The target is a 2Fe-2S ferredoxin-type domain-containing protein from Burkholderiales.

Target sequence: MSATFTVRLQRPGADPAQFEAPGDLPVLLAAERAGLAMESSCRNGTCRSCICLMEAGSVAYRIAWPGLSADEKHEGWILPCVAYATGDLALALPL

Starting antibody Fv, with heavy (HC) and light (LC) chains each numbered sequentially: VH: EVQLVESGGGLVQPGGSLRLSCAASGFSFSFSKMNWVRQAPGKGLEWVGQIRQKLFIYTTHYAESVKGRFTISRDDSKNSLYLQMNSLKTEDTAVYYCARLSNKPDEKDYWGQGTTVTVSS VL: DIVMTQTPLSLSVTPGQPASISCKSSQSFEDFVSRAFFNWVLQKPGQSPQRLIYEISNRDSGVPDRFSGSGSGTDFTLKISRVEAEDVGVYYCMQSWTLITFGQGTKLEIK

The predicted pose of the binder on its target:
Amino acid sequence: MSATFTVRLQRPGADPAQFEAPGDLPVLLAAERAGLAMESSCRNGTCRSCICLMEAGSVAYRIAWPGLSADEKHEGWILPCVAYATGDLALALPL
Amino acid sequence: EVQLVESGGGLVQPGGSLRLSCAASGFSFSFSKMNWVRQAPGKGLEWVGQIRQKLFIYTTHYAESVKGRFTISRDDSKNSLYLQMNSLKTEDTAVYYCARLSNKPDEKDYWGQGTTVTVSS
Amino acid sequence: DIVMTQTPLSLSVTPGQPASISCKSSQSFEDFVSRAFFNWVLQKPGQSPQRLIYEISNRDSGVPDRFSGSGSGTDFTLKISRVEAEDVGVYYCMQSWTLITFGQGTKLEIK
């Protein structure tokens, strides 16, 4: 069952943005559909250019090896290009 | 086992300076946003400030009551958080806690036991 | 700046009786993800603070089910259905949406 979740995105030097992310779409693609730019390069979870901090909420990955250490995942670091929301999210983009 | 251990508290005269330390272990300190919170005798909790992770270029924020007098820093290689307190006032008298505060399900907040700062003539 | 106002500031309760603590915020926490940034914290005598309720209504692991949180918008409530001696301490509402703010605290005592 695929639900739609609300994502709040804190951007350096800008007002927070908000968009909807279907649970069956990577968070990065949902942001792009909403007209929001996020850093990306590989879009397959290896280069880490899309990395941001999830301050609230939860995500799941459908690939075996997202380019995050276990400690990074535990502390809430995510790769939006391959992360799927499983609840409402609060994300912070690094500087 | 997570531990946060504050040290460096003591008695100091108004106008003086003091530096607090917080030694962290048992969690990924370098990936965590860290906070200082204080509690004056018989009073409630007051947030003092926070310092962000390396990817946020260690950006700091402070409560208005301490801005310009207190400086937060961290050394990720030593898993240590610091609070430099200058131009101390009697109203800065408090127990100072370092804290890693979380909004995520099933993650606990981590608080130290606190270190006491007394600013008195 | 977000202001968090608690009532009552002190509460004396007979064991086994209910208790209710109110928190009003100067900013709404009702939309989308902002609810994730509203928590309740307990500081027991002689101890460091500990989170009790996250995201308005969810109990942290190990918190007895006699504790419940509720609310929306700017008005939030922590309830204890049957107060026990171990529940004494100071209860704070807390927001972390814009930096961090604590309420003034509500001291719970046993009659």
């Amino acid at each position: 069952m695929s639900a739609t979740f609300t994502v709040r995105l804190q951007r350096p030097g800008a007002d927070p943005a908000q968009f909807e992310a279907p649970g069956d779409l990577p968070v990065l693609l949902a942001a792009e559909r909403a007209g929001l730019a996020m850093e990306s390069s590989c879009r397959n979870g290896t280069c880490r250019s899309c990395i941001c901090l999830m301050e609230a909420g939860s995500v799941a990955y459908r690939i075996a090896w997202p380019g995050l250490s276990a400690d990074e995942k535990h502390e809430g670091w995510i790769l939006p290009c391959v992360a799927y929301a499983t609840g409402d999210l609060a994300l912070a983009l690094p500087l | 086992e997570v531990q946060l251990v504050e040290s460096g508290g003591g008695l100091v005269q108004p106008g003086g300076s003091l530096r607090l330390s917080c030694a962290a272990s048992g969690f990924s300190f370098s990936f965590s946003k860290m906070n200082w919170v204080r509690q004056a005798p018989g009073k409630g909790l007051e947030w003092v400030g926070q310092i962000r992770q390396k990817l946020f270029i260690y950006t700091t924020h402070y409560a208005e009551s301490v801005k310009g007098r207190f400086t937060i820093s961290r050394d990720d290689s030593k898993n240590s958080l610091y609070l430099q307190m200058n131009s101390l006032k009697t109203e800065d008298t408090a127990v100072y806690y370092c804290a890693r505060l979380s909004n995520k399900p099933d993650e606990k907040d981590y608080w130290g036991q606190g270190t006491t700062v007394t600013v008195s003539s | 700046d977000i202001v968090m106002t608690q009532t009552p500031l002190s509460l004396s309760v007979t064991p086994g009786q209910p208790a209710s603590i109110s928190c009003k915020s100067s900013q709404s926490f009702e939309d989308f993800v902002s609810r994730a940034f509203f928590n309740w914290v307990l500081q027991k005598p002689g101890q460091s603070p500990q989170r009790l309720i996250y995201e308005i209504s969810n109990r942290d692991s190990g918190v007895p089910d006699r504790f419940s949180g509720s609310g929306s918008g700017t008005d939030f409530t922590l309830k204890i259905s049957r107060v026990e001696a171990e529940d004494v301490g100071v209860y704070y509402c807390m927001q972390s949406w814009t930096l961090i703010t604590f309420g003034q605290g509500t001291k719970l005592e046993i009659k």

All structures and outcomes described here are computed, not measured in the laboratory.

## Candidate 1

HC Phe56Ser replaces a CDR-H2 ring that lies against target Leu53, Trp77, Ala92, Leu93 and Pro94. The candidate greatly underperforms the starting design in silico and is dropped. No reliable binding mode is predicted, probably because a small, polar serine cannot cover this hydrophobic patch.

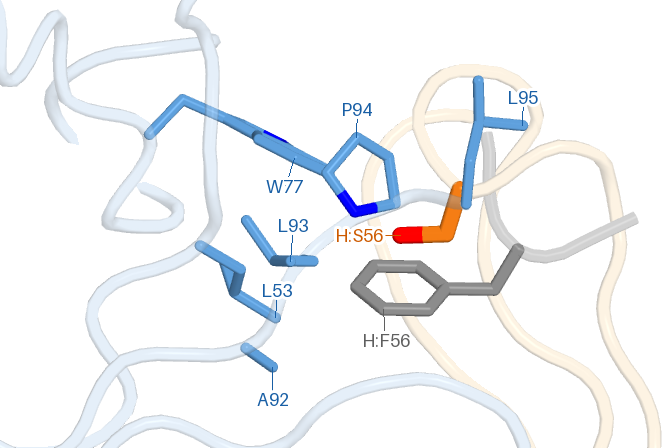
HC Phe56Ser near target Leu53, Trp77 and Pro94, with the old side chain gray, the new one orange and target residues blue. Here and below, any dashes link polar atoms that lie close in one sampled model; the text counts only contacts that most of the models share.

## Candidate 2

HC Arg52Tyr replaces a salt-bridge partner of target Glu55, and HC Lys104Gln a hydrogen-bond donor to the target's Glu75 backbone. The pair outperforms the start by a wide margin and becomes the working design.

HC Tyr52 hydrogen-bonds to target Glu55 and rests against both it and Leu53. HC Gln104 meets target Met54 and bonds to the His74 backbone. HC Asn103 also reaches target Ala56, while HC Phe31 loses its packing against target Trp77. Tyrosine may help by combining a polar bond with nonpolar burial, although neither edit is tested alone.

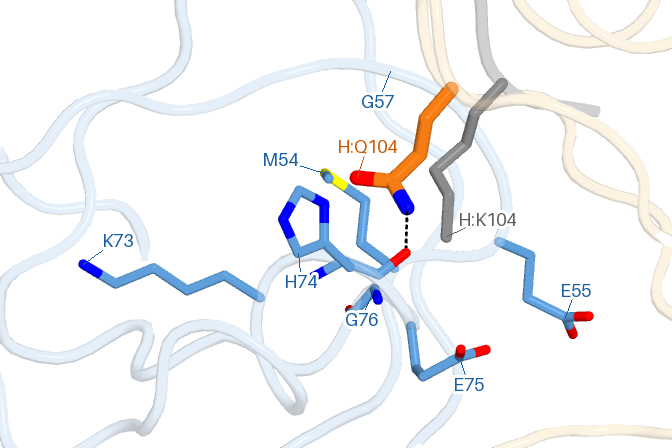
HC Lys104Gln beside target Met54, His74 and Glu75.

## Candidate 3

HC Phe56Asp changes the ring on the hydrophobic patch, and LC Phe32Tyr a ring touching target Thr6 and Gln18. In silico, this combination severely underperforms the working design. The complex cannot be modelled with confidence. A charge facing nonpolar residues is the likelier cause, though the LC edit may contribute.

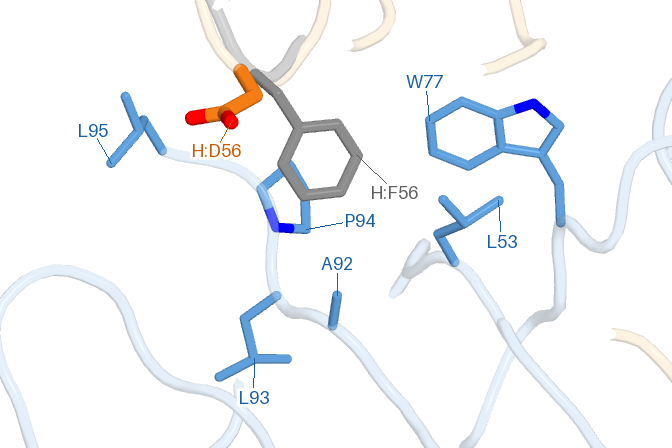
HC Phe56Asp, superimposed on the earlier design's pose, with target Leu53, Trp77 and Pro94.

## Candidate 4

HC Ser28Tyr replaces a serine hydrogen-bonded to target Asp71, and HC Gln53Phe a glutamine lying against target Trp77. The result underperforms heavily, and no dependable binding orientation emerges. One or both rings may be too bulky for these positions.

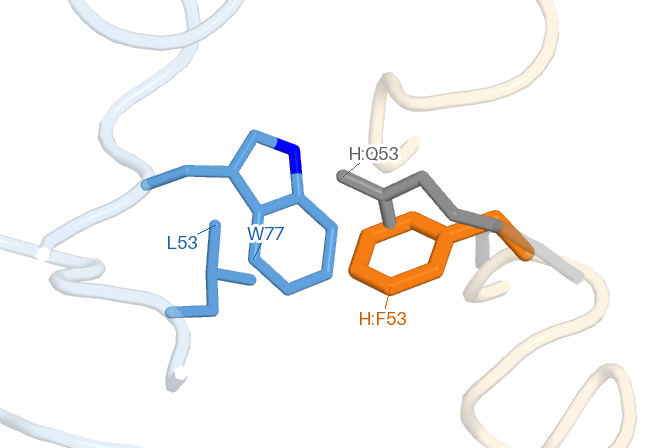
HC Gln53Phe with target Leu53 and Trp77.

## Candidate 5

HC Ile57Gly removes a side chain contacting target Leu95, while LC Phe32Ile replaces the ring beside target Thr6 and Gln18. This candidate outperforms the working design in silico, and both edits are kept.

HC Gly57 only grazes target Leu95, LC Ile32 meets target Asp88, and LC Phe37 picks up contact with target Glu55. Glycine's flexibility or isoleucine's smaller size might let a loop settle better, but the contacts offer no clear explanation.

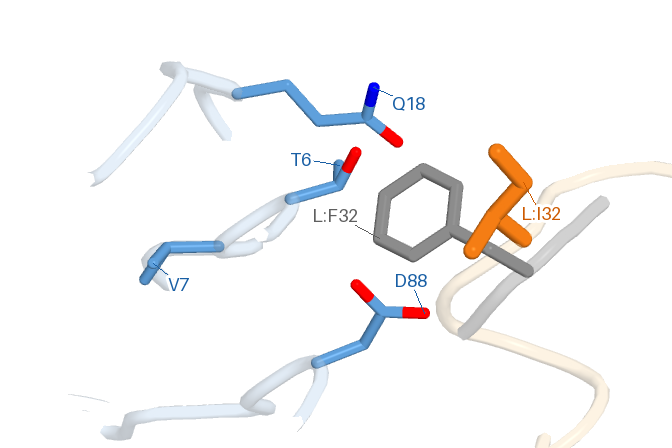
LC Phe32Ile among target Thr6, Gln18 and Asp88.

## Candidate 6

HC Arg100Leu replaces an arginine salt-bridged to target Glu75, and LC Trp97Leu a ring resting on target Arg8. Together they underperform and are discarded.

HC Leu100 still touches target Glu75 but cannot pair with its charge. LC Leu97 hardly reaches target Arg8, and LC Phe37 leaves target Glu55. Either the missing salt bridge or the reduced packing could be responsible.

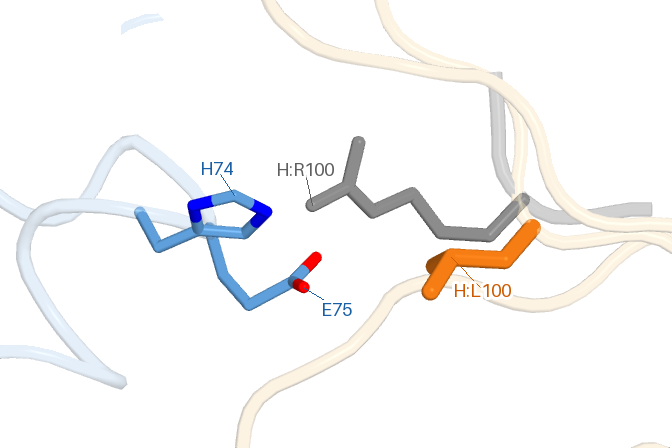
HC Arg100Leu next to target His74 and Glu75.

## Candidate 7

LC Ala36Leu enlarges a CDR-L1 residue that only brushes target Ala56. On its own, the edit outperforms the working design in silico and is carried forward.

The leucine nestles against target Ala56, Asp88 and Leu89, which suggests that it fills unused space. LC Asp31 gains a salt bridge to target Arg8, while LC Val33 leaves target Ala90. HC Gln104 shifts its hydrogen bond from the target's His74 backbone to that of Met54, and its packing from Met54 to Gly76.

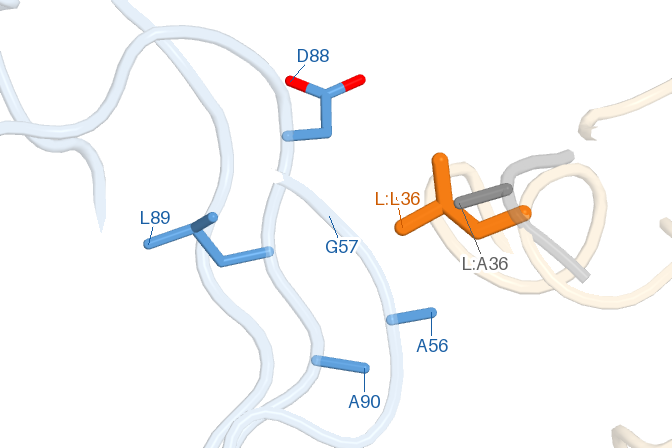
LC Ala36Leu with target Ala56, Asp88 and Leu89.

## Candidate 8

HC Pro105Ser alters a residue skimming target Gly57 and Ser58, and LC Ile32Met one that now lies against target Thr6. Performance is essentially unchanged, so neither is adopted. The serine makes no lasting contact and the methionine scarcely reaches target Asp88, consistent with both positions being peripheral.

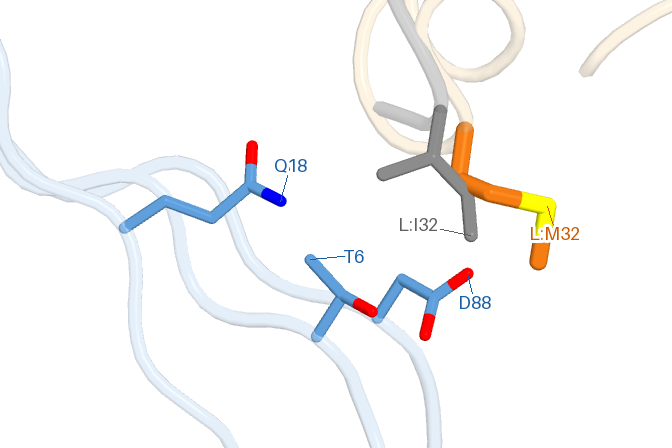
LC Ile32Met near target Thr6, Gln18 and Asp88.

## Candidate 9

LC Trp97Phe shrinks the aromatic group against target Arg8. The candidate is on a par with the working design, which stands. Phenylalanine keeps the contact, so a single ring appears sufficient.

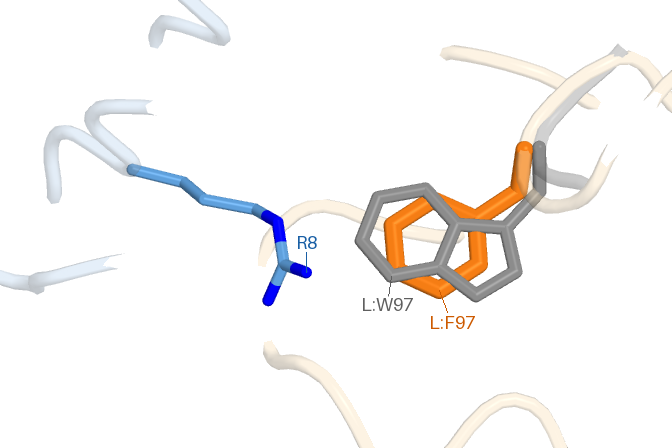
LC Trp97Phe beside target Arg8.

## Candidate 10

HC Ser32Lys replaces a hydrogen-bond partner of target Glu75. HC Gln104Thr shortens the residue that bonds to the target's Met54 backbone and touches Gly76. In silico, the pair underperforms by a large margin.

The lysine contacts target Glu75 without a salt bridge, and the threonine meets target Ala56. HC Pro105 reaches target Ser58, but HC Ser28 and HC Tyr52 lose packing, and HC Glu107 loses its bond to target His74. Disrupted hydrogen bonding is a plausible cause.

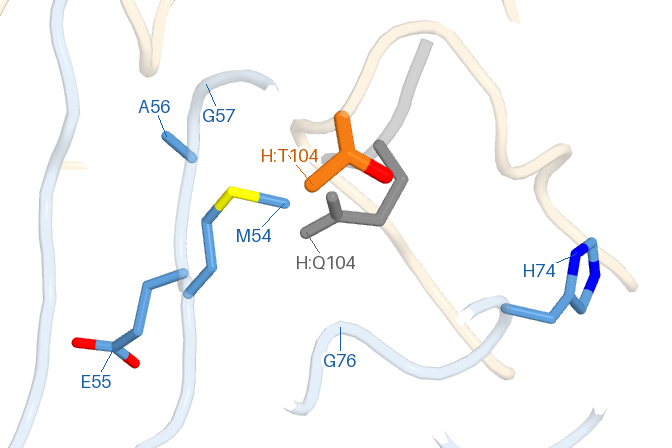
HC Gln104Thr among target Met54, Ala56 and Gly76.

## Candidate 11

HC Tyr52Asn replaces the ring on target Leu53 and Glu55, while HC Phe56Tyr adds a hydroxyl at the hydrophobic patch. This candidate greatly underperforms the working design.

HC Asn52 has no stable contact, and HC Phe31 leaves target Asp71. HC Tyr56 bonds to the backbone of target Leu53 and Ala92 but no longer touches Trp77. The new bonds apparently cannot offset the lost interactions, though the edits' shares are unknown.

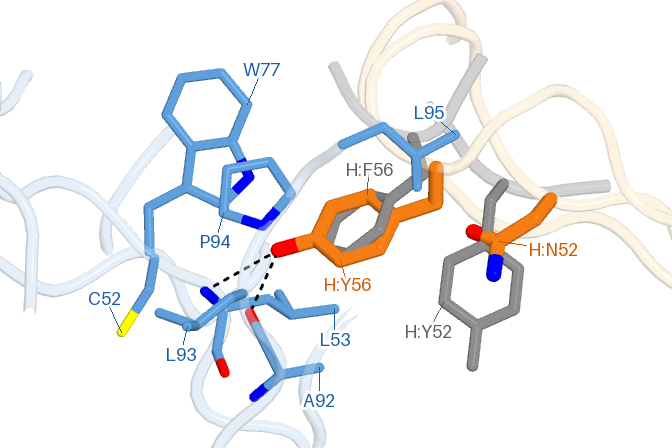
HC Phe56Tyr and HC Tyr52Asn with target Leu53, Trp77 and Ala92.

## Candidate 12

HC Gln53Tyr changes a neighbour of target Trp77, and HC Gln104Ile the partner of target Met54 and Gly76. The outcome is severe underperformance in silico.

The tyrosine touches target Leu53 as well as Trp77, and HC Pro105 reaches target Ser58. The isoleucine retains target Gly76, but its side chain cannot hydrogen-bond, and HC Phe31 loses target Asp71 and Glu75. The missing bond or displacement by the added bulk may outweigh the extra packing.

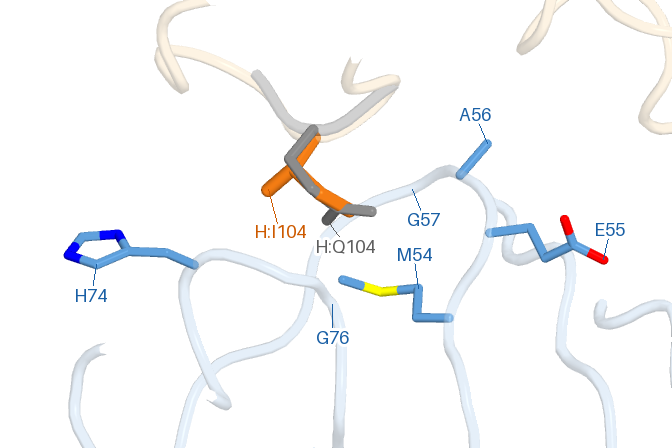
HC Gln104Ile near target Met54, His74 and Gly76.

## Candidate 13

HC Phe31Leu replaces a ring lying along target Asp71, Glu72 and Glu75. LC Leu36Asp puts a charge where leucine meets target Ala56, Asp88 and Leu89. The combination underperforms and is set aside.

HC Leu31 preserves the ring's contacts, whereas LC Asp36 keeps only target Ala56. HC Gln104, LC Asp31 and LC Ile32 also lose contacts. This pattern points tentatively to the LC edit, whose carboxylate may be repelled by target Asp88.

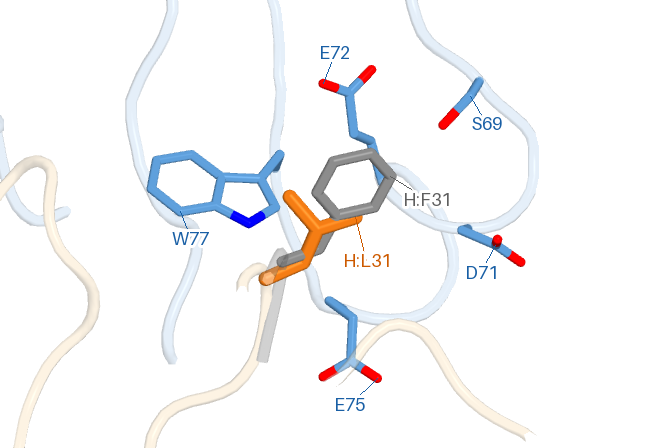
HC Phe31Leu alongside target Asp71, Glu72, Glu75 and Trp77.

## Candidate 14

LC Asp31Glu lengthens the acid paired with target Arg8. It makes no appreciable difference in silico and is not kept. The salt bridge survives, suggesting that either length fits, although HC Gln104 loses touch with target Gly76.

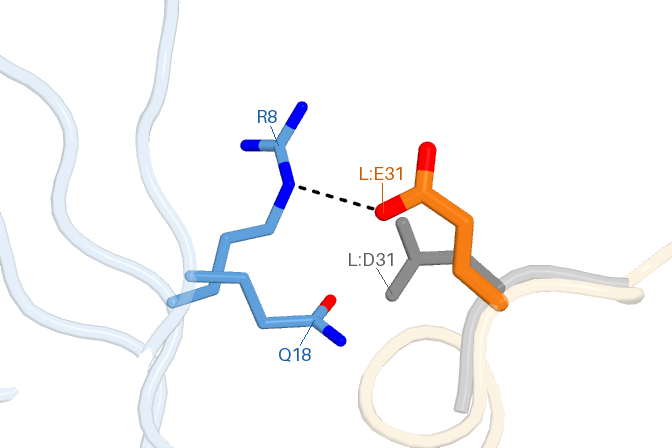
LC Asp31Glu with target Arg8 and Gln18.

## Candidate 15

HC Glu107Ser shortens a residue hydrogen-bonded to target His74, and LC Arg35His replaces one salt-bridged to target Asp88. The candidate roughly matches the working design, which is retained. The serine just grazes target His74, and the histidine touches target Asp88 without a salt bridge. The original bonds may add little, perhaps because water competes for these polar groups.

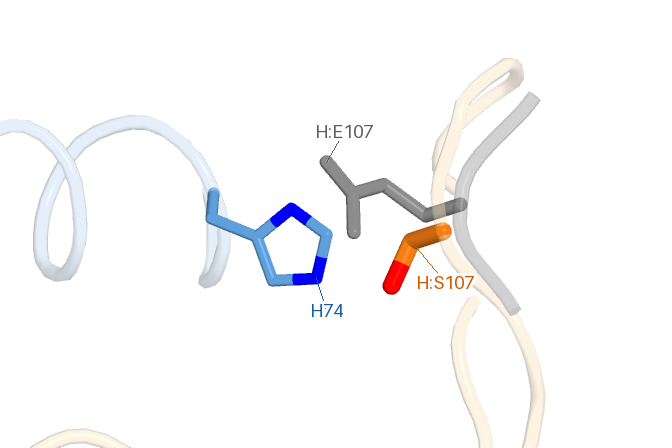
HC Glu107Ser beside target His74.

## Candidate 16

HC Gln53Glu places a charge against target Trp77, and HC Ser102Thr alters a residue with no persistent target contact. These edits underperform in silico.

Contacts at both positions are unchanged, yet HC Tyr52 loses packing against target Glu55, and LC Asp31 its salt bridge. An added acid may be unfavorable near this hydrophobic and acidic surface, but the cause is uncertain.

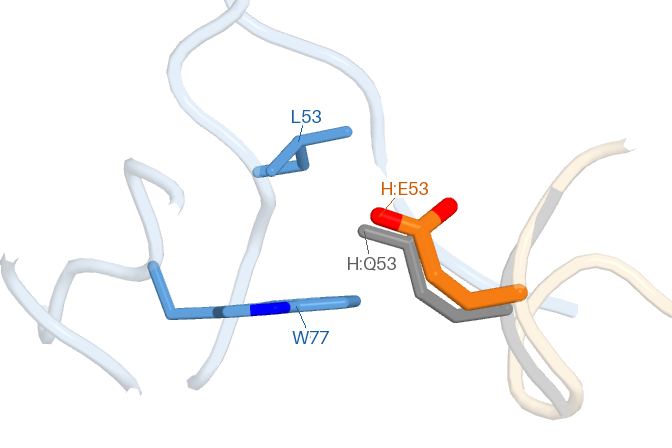
HC Gln53Glu next to target Leu53 and Trp77.

## Candidate 17

LC Asp31Ser removes the charge that pairs with target Arg8. The result is about level with the working design, which stays in place. Serine makes only glancing contact with target Arg8 and Gln18, so this salt bridge seems dispensable and is unlikely to explain the gain from LC Ala36Leu.

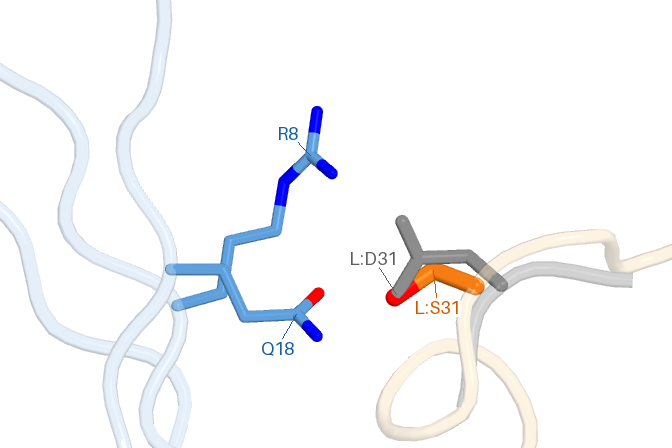
LC Asp31Ser near target Arg8 and Gln18.

## Candidate 18

HC Phe31Tyr adds a hydroxyl to the ring along target Asp71, Glu72 and Glu75, and LC Ile32Asn makes the neighbour of target Thr6 polar. In silico the candidate performs comparably, and it is not adopted.

The tyrosine keeps the same contacts, while the asparagine hydrogen-bonds to target Thr6 and touches Asp88. LC Val33 regains target Ala90, but HC Gln104 leaves target Gly76 and LC Asp31 loses its salt bridge. These exchanges may be minor or may cancel.

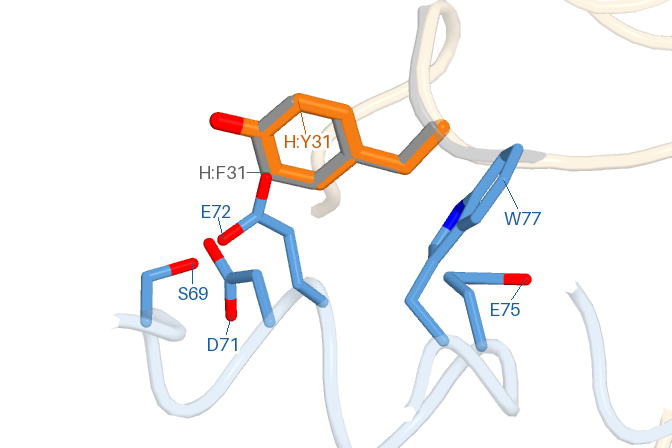
HC Phe31Tyr with target Asp71, Glu72, Glu75 and Trp77.

## Final design

Candidate 7 is the best overall and far outperforms the start in silico, with a confidently predicted interface. It carries HC Arg52Tyr, HC Ile57Gly, HC Lys104Gln, LC Phe32Ile and LC Ala36Leu.

Final sequence: VH: EVQLVESGGGLVQPGGSLRLSCAASGFSFSFSKMNWVRQAPGKGLEWVGQIYQKLFGYTTHYAESVKGRFTISRDDSKNSLYLQMNSLKTEDTAVYYCARLSNQPDEKDYWGQGTTVTVSS VL: DIVMTQTPLSLSVTPGQPASISCKSSQSFEDIVSRLFFNWVLQKPGQSPQRLIYEISNRDSGVPDRFSGSGSGTDFTLKISRVEAEDVGVYYCMQSWTLITFGQGTKLEIK

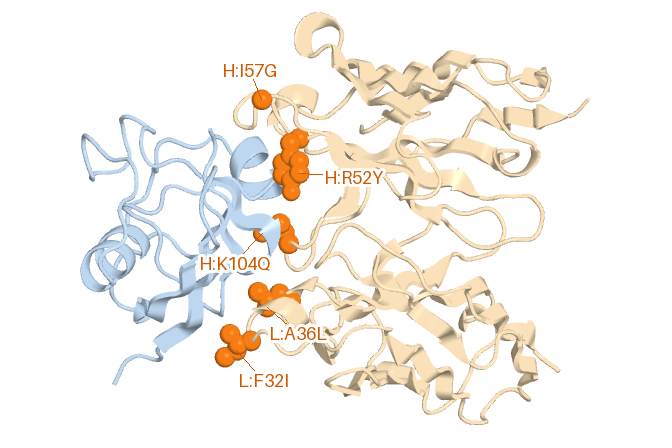
The final complex, with the target pale blue, the binder pale orange and side chains that differ from the start as orange spheres.

## What the target favors

The predictions favor nonpolar packing at two sites, each supported by an isolated edit: HC Phe56 on the patch around target Leu53, Trp77 and Pro94, and LC Leu36 against target Ala56, Asp88 and Leu89.

Paired edits suggest a preference for neutral hydrogen-bonding side chains nearby: HC Tyr52 at target Glu55, HC Gln104 at the target's Met54 backbone, and HC Ser28 and HC Ser32 at target Asp71 and Glu75. They also support keeping HC Gln53 against target Trp77, HC Arg100 opposite target Glu75, and a ring at LC 97 against target Arg8. HC 31 accepts phenylalanine or tyrosine, while LC 31, LC 32, LC 35, HC 105 and HC 107 appear comparatively tolerant.

The predictions disfavor small polar or acidic residues at HC 56. Less certainly, they argue against an acid at LC 36, rings or an acid at HC 53, bulky replacements for HC Ser28 and HC Ser32, and beta-branched residues at HC 104.